# Nanobody design against a Phenylobacterium BON domain protein

The target is a BON domain-containing protein from Phenylobacterium, and the sequence here may be one domain of it.

Target sequence: MPELAIYPISDLRIRVEVQDRLRHTPGLDASDIEVKVDHCEVRLGGVVWSDADALRAVAVAVAVDGVKRVKNTLLVQAKRGGMGTGFLAP

Starting nanobody: EVQLVESGGGQVETGGSLRLSCQASGSLSSLELVAWFRQRPGKEREFVATIKISNSLTTYGSSVKGRFTISRDNAKSTVYLQMNSLKPEDTAVYYCYAQSSSGASWGQGTQVTVSS

The site centres on a largely hydrophobic helical face of the target, including Leu55, Val58, Ala59, Val62 and Ala63, followed by a loop and a strand bearing Arg69 and Val70. The binder's CDR1 and CDR2 gather around target Leu55, its framework aromatics cover the helix further along, and its CDR3 reaches the strand. Numbering is sequential along each chain and follows no antibody scheme.

Every structure and binding outcome here is a computed prediction, with no measurement behind it. Each design is compared with its parent, the best design so far.

## 1. L57A

With L57A present, the binder's hold on the target is predicted to loosen. In the parent, CDR2 Leu57 rests against target Asp51, Ala52 and Leu55. The variant cannot be placed reliably, but alanine is probably too short to cover that patch.

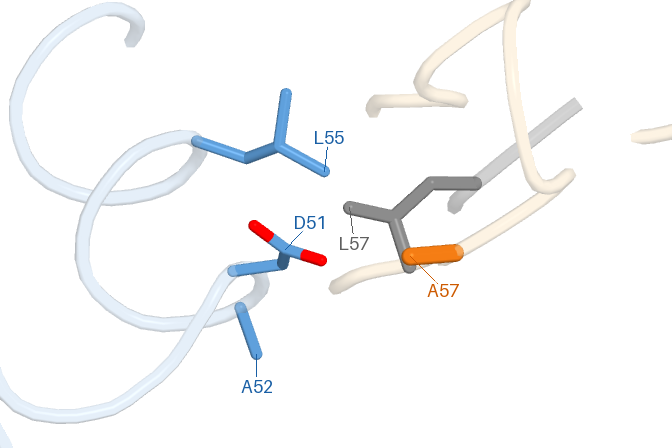
L57A beside target Asp51, Ala52 and Leu55, with the old side chain gray, the new one orange and target residues blue. In every panel, a dashed line is a polar contact in that particular model; some don't hold up in repeat predictions, and the text doesn't count them.

## 2. T59H

Modelling says T59H weakens the interface. Binder Thr59, in CDR2, lies against target Leu55, whereas the histidine variant has no dependable pose. An imidazole ring may fit poorly where a compact side chain sits.

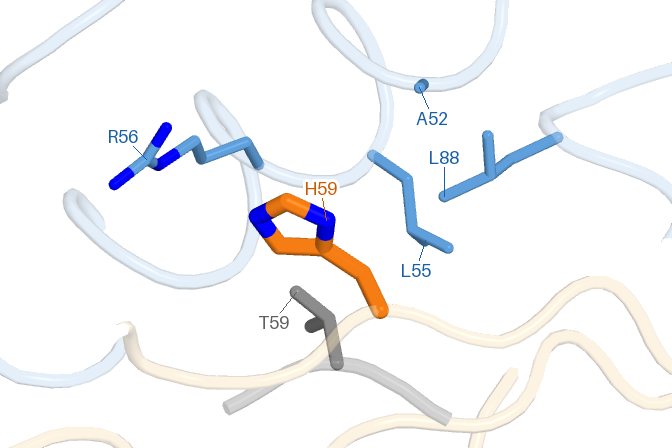
T59H with target Ala52, Leu55, Arg56 and Leu88.

## 3. T50W

The T50W variant's predicted affinity sinks below the parent's. Thr50 is another CDR2 residue touching target Leu55. The tryptophan's contacts are uncertain, though so large a ring plausibly crowds the helix.

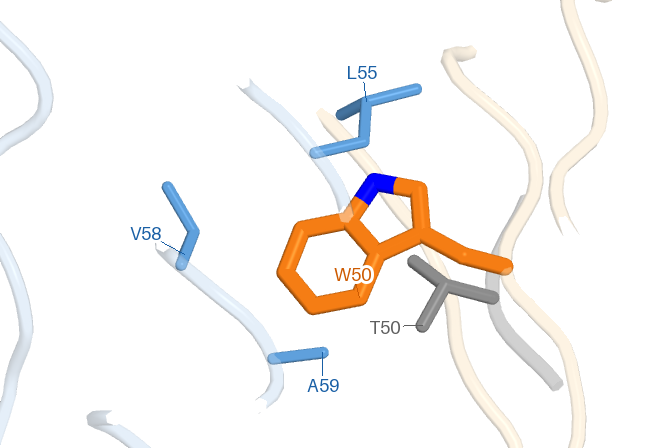
T50W with target Leu55, Val58 and Ala59.

## 4. L33P

For binding to the target, L33P is predicted to be detrimental. The parent's CDR1 Leu33 meets target Leu55, and no trustworthy complex emerges with proline. Proline has less reach and restricts the backbone, and either could matter.

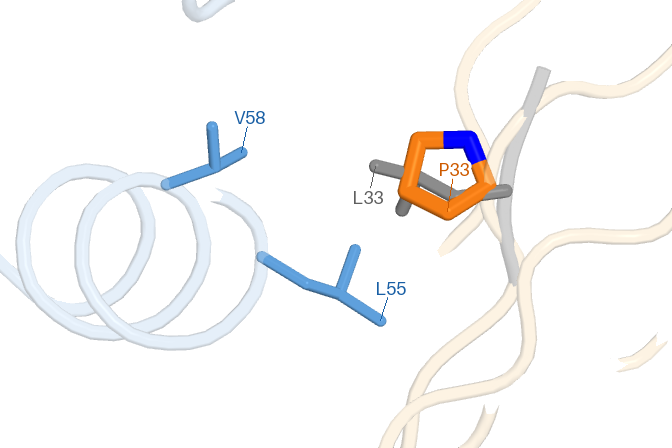
L33P laid onto the parent's pose, with target Leu55 and Val58.

## 5. Q99V

Consider Q99V, which is expected to worsen binding. CDR3 Gln99 hydrogen-bonds to the backbone of target Val70. The variant's placement is unresolved, but valine's side chain cannot make that bond, so a tether to the strand is probably lost.

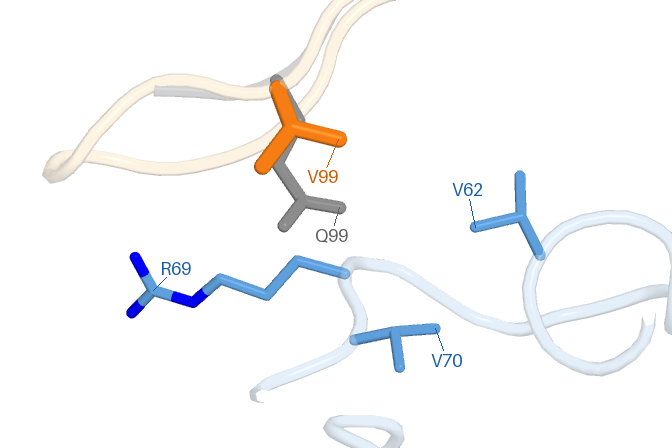
Q99V laid onto the parent's pose, with target Val62, Arg69 and Val70.

## 6. A104T

With A104T present, the binder's predicted hold stays about the same. CDR3 Ala104 only grazes target Lys68 and Arg69, while threonine hydrogen-bonds to the Lys68 backbone and leans on Arg69. The added contacts bring no clear gain, perhaps because the new bond merely replaces one with water. The edit is not kept.

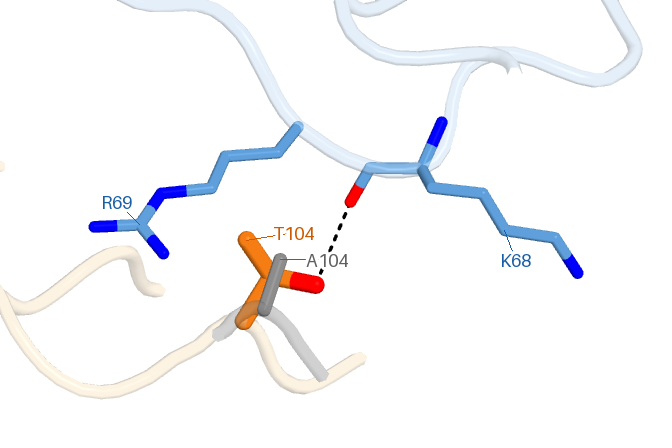
A104T with target Lys68 and Arg69.

## 7. T59N

Modelling says T59N weakens the interface. The parent's Thr59 contacts target Leu55, but the variant gives no reliable pose for comparison. Asparagine is near threonine in size, so bulk alone is an unlikely explanation. Both it and histidine lack threonine's methyl-bearing branch, which may be what suits the target leucine.

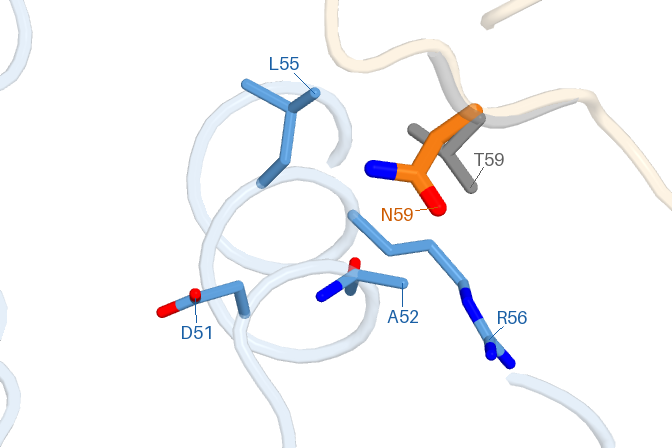
T59N laid onto the parent's pose, with target Asp51, Ala52, Leu55 and Arg56.

## 8. L33K

The L33K variant's computed affinity falls below the parent's. Binder Leu33 offers target Leu55 a nonpolar partner. Lysine's position is uncertain, but bringing a charge onto this hydrophobic patch would likely carry a desolvation cost.

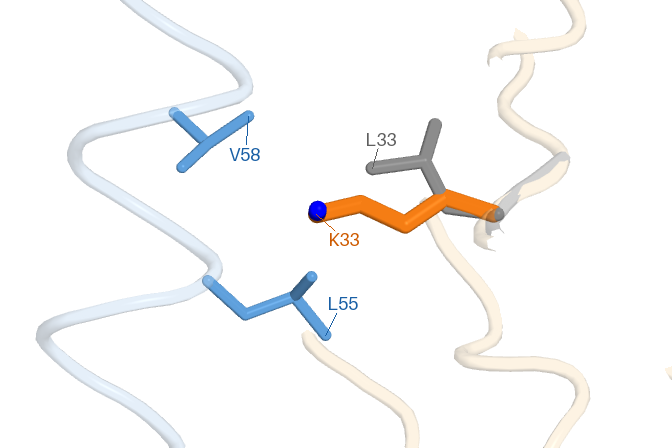
L33K laid onto the parent's pose, with target Leu55 and Val58.

## 9. K52I

For predicted binding, K52I is detrimental. CDR2 Lys52 lies against target Leu55, presumably through its methylene chain, and the variant cannot be confidently positioned. The shorter, branched isoleucine may lack the reach or flexibility to reproduce that contact, despite being more hydrophobic.

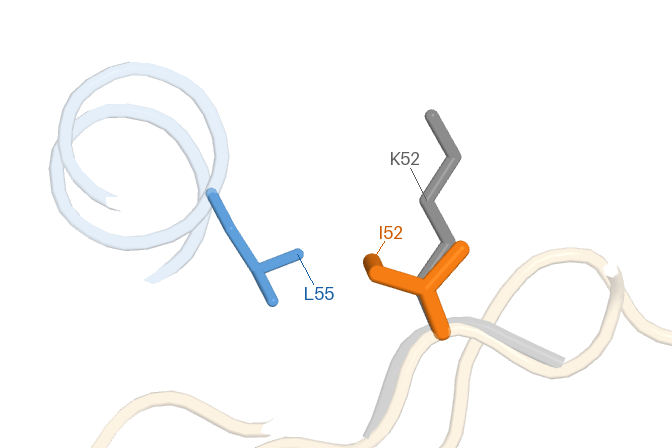
K52I laid onto the parent's pose, with target Leu55.

## 10. L33R

Consider L33R, which worsens modelled binding. It replaces the binder leucine that meets target Leu55 and leaves the complex poorly defined. Like lysine, arginine is long but charged, which suggests that length is no substitute for a nonpolar side chain here.

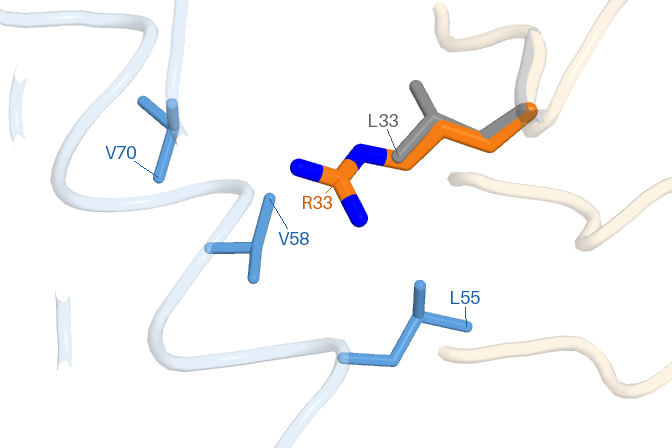
L33R laid onto the parent's pose, with target Leu55, Val58 and Val70.

## 11. L57K

With L57K present, the binder's grip is expected to slacken. Lysine might seem a partner for target Asp51, which binder Leu57 touches along with target Ala52 and Leu55, but no dependable pose supports a salt bridge. Taken with the alanine result, this points to the value of leucine's nonpolar coverage.

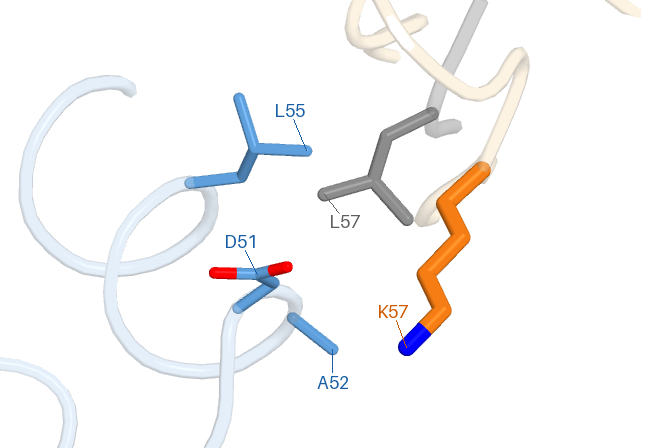
L57K with target Asp51, Ala52 and Leu55.

## 12. N55D

Modelling says N55D strengthens the interface. Neither asparagine nor aspartate at this CDR2 position keeps a consistent contact with the target, so contacts do not explain the gain. An effect on loop shape or overall charge is possible. N55D is carried forward as the new parent.

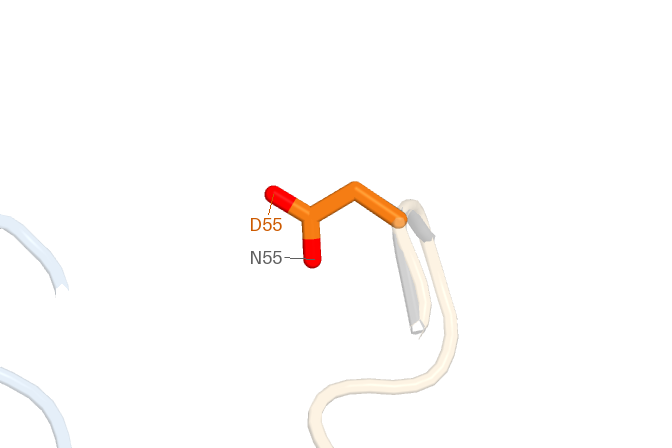
N55D on the binder, with no target residue close enough to be drawn.

## 13. T58V

The T58V variant's predicted affinity stays about level with the parent's. Threonine and valine at this CDR2 position both just brush target Leu55. Their shapes are similar, and the hydroxyl appears to matter little. The parent keeps Thr58.

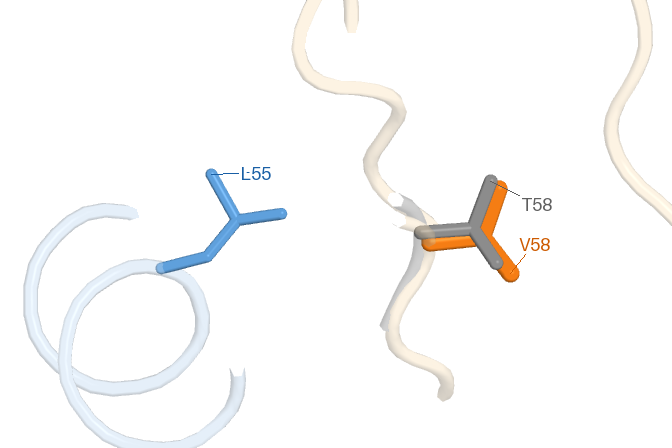
T58V with target Leu55.

## 14. E32L

For binding to the target, E32L is predicted to be strongly detrimental. CDR1 Glu32 has no persistent target contact and the variant has no reliable pose, so contacts leave this large loss unexplained. The glutamate may support the loop's conformation or contribute longer-range electrostatics.

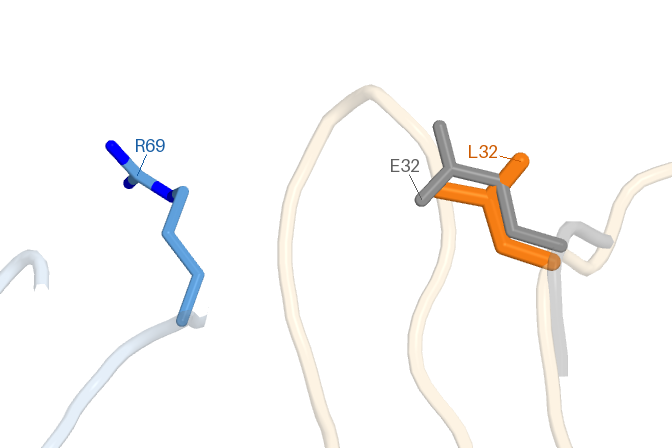
E32L with target Arg69.

## 15. T50W

Consider T50W again, now on the N55D parent, where it greatly worsens predicted binding. Binder Thr50 still sits against target Leu55, and tryptophan again leaves the binder's placement in doubt. A loss on both backgrounds supports the inference that there is too little room for an indole.

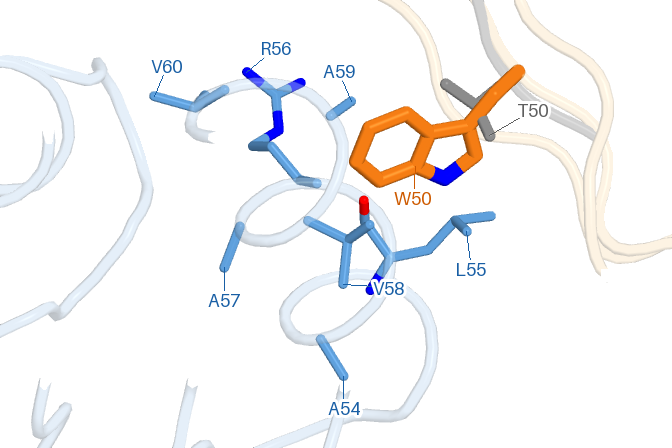
T50W laid onto the parent's pose, with the target stretch from Ala54 to Val60.

## 16. L33F

With L33F present, the binder's hold is predicted to tighten. In this parent, CDR1 Leu33 only skims target Leu55 and Val58, whereas phenylalanine settles against both. The larger nonpolar ring probably fills the gap without the charge of lysine or arginine or the constraint of proline. L33F joins N55D in the parent.

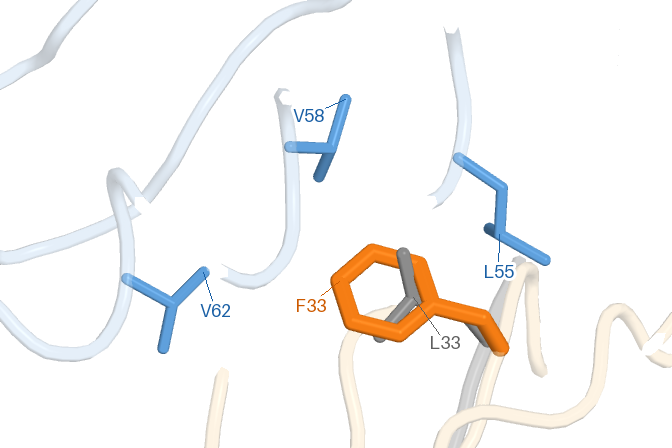
L33F with target Leu55, Val58 and Val62.

## 17. L57W

Modelling says L57W severely weakens the interface. Binder Leu57 covers target Asp51, Ala52 and Leu55, and no convincing arrangement is found with tryptophan. Since alanine and lysine also lose ground, this position seems to need a medium-sized hydrophobic side chain.

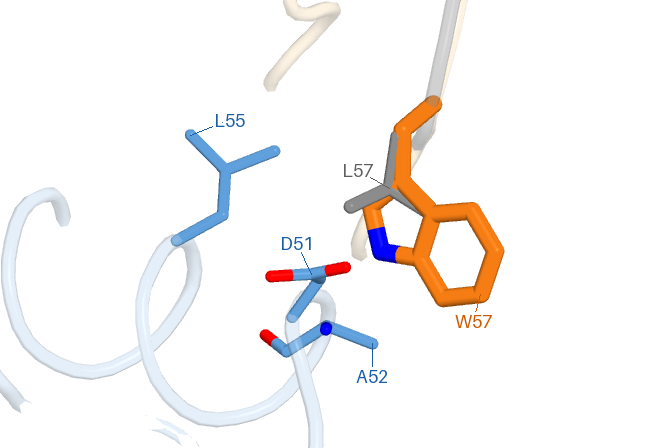
L57W laid onto the parent's pose, with target Asp51, Ala52 and Leu55.

## 18. Y97I

The Y97I variant's predicted affinity rises far above the parent's. Tyrosine and isoleucine at this CDR3 position both contact target Val62, and the differences appear elsewhere. Binder Phe33 now reaches target Val62, framework Phe47 meets target Arg56, and framework Arg45 forms a salt bridge with target Asp65 while giving up its backbone hydrogen bond to target Arg21. Binder Phe37 leaves target Val62, and binder Glu44 no longer sits near the like charge of target Glu17.

The smaller isoleucine may let the nanobody reseat with better packing and charge pairing, although no single contact can be credited. Y97I is carried forward.

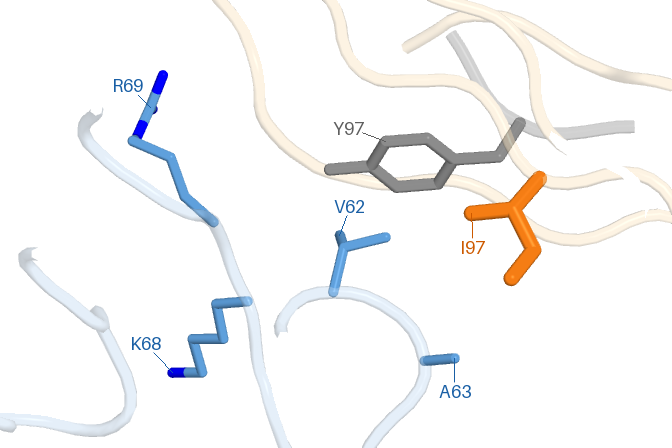
Y97I with target Val62, Ala63, Lys68 and Arg69.

## 19. F33A

For predicted binding, F33A is highly detrimental. The parent's Phe33 spans target Leu55, Val58 and Val62, while the alanine variant cannot be placed with confidence. A methyl group probably leaves that hydrophobic ridge uncovered, and the parent retains phenylalanine.

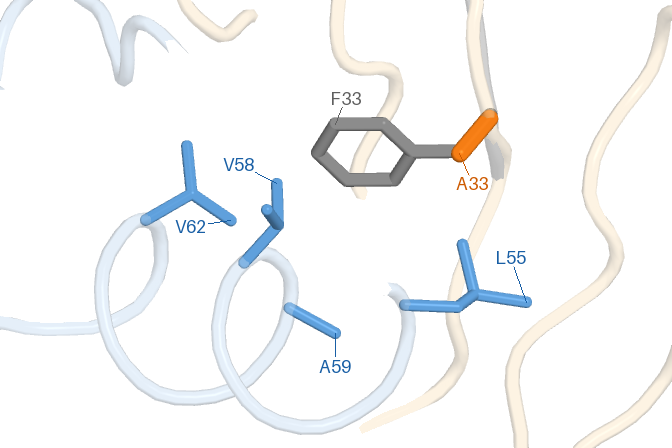
F33A laid onto the parent's pose, with target Leu55, Val58, Ala59 and Val62.

## The resulting design

The best design is N55D+L33F+Y97I. It has a confidently modelled interface and is predicted to bind far better than the starting nanobody.

Final sequence: EVQLVESGGGQVETGGSLRLSCQASGSLSSLEFVAWFRQRPGKEREFVATIKISDSLTTYGSSVKGRFTISRDNAKSTVYLQMNSLKPEDTAVYYCIAQSSSGASWGQGTQVTVSS

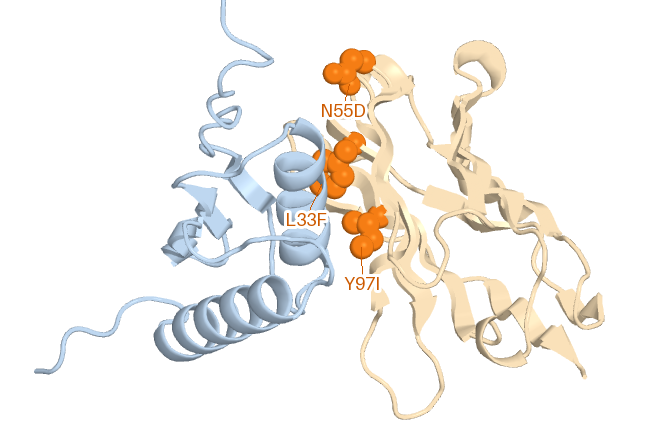
The whole final complex, with the target pale blue, the binder pale orange and side chains that differ from the start as orange spheres.

## What this target wants from a binder

The predictions favor closely fitted nonpolar coverage of target Leu55, Val58 and Val62. On the binder, that means phenylalanine at position 33 to span the ridge, isoleucine in preference to tyrosine at 97, and a medium-sized leucine at 57. Compact Thr50 and Thr59 and the long Lys52 complete the binder's packing around target Leu55. Framework Phe37, Phe47 and Trp106 also cover the helix, though no edit tests them.

Around this core, the predictions favor polar partners. Binder Gln99 hydrogen-bonds to the backbone of target Val70, and the final model pairs binder Glu44 and Arg45, both untested, with target Arg21 and Asp65 respectively. Acidic side chains at binder positions 32 and 55 are preferred over the alternatives tried, despite making no steady contact. The edits at binder positions 58 and 104 make little difference.

On the binder, the predictions argue against alanine, proline or a positive charge at 33, tryptophan at 50 or 57, alanine or lysine at 57, and histidine or asparagine at 59. They also discourage adding hydrophobicity indiscriminately, since E32L, K52I and Q99V all reduce predicted binding.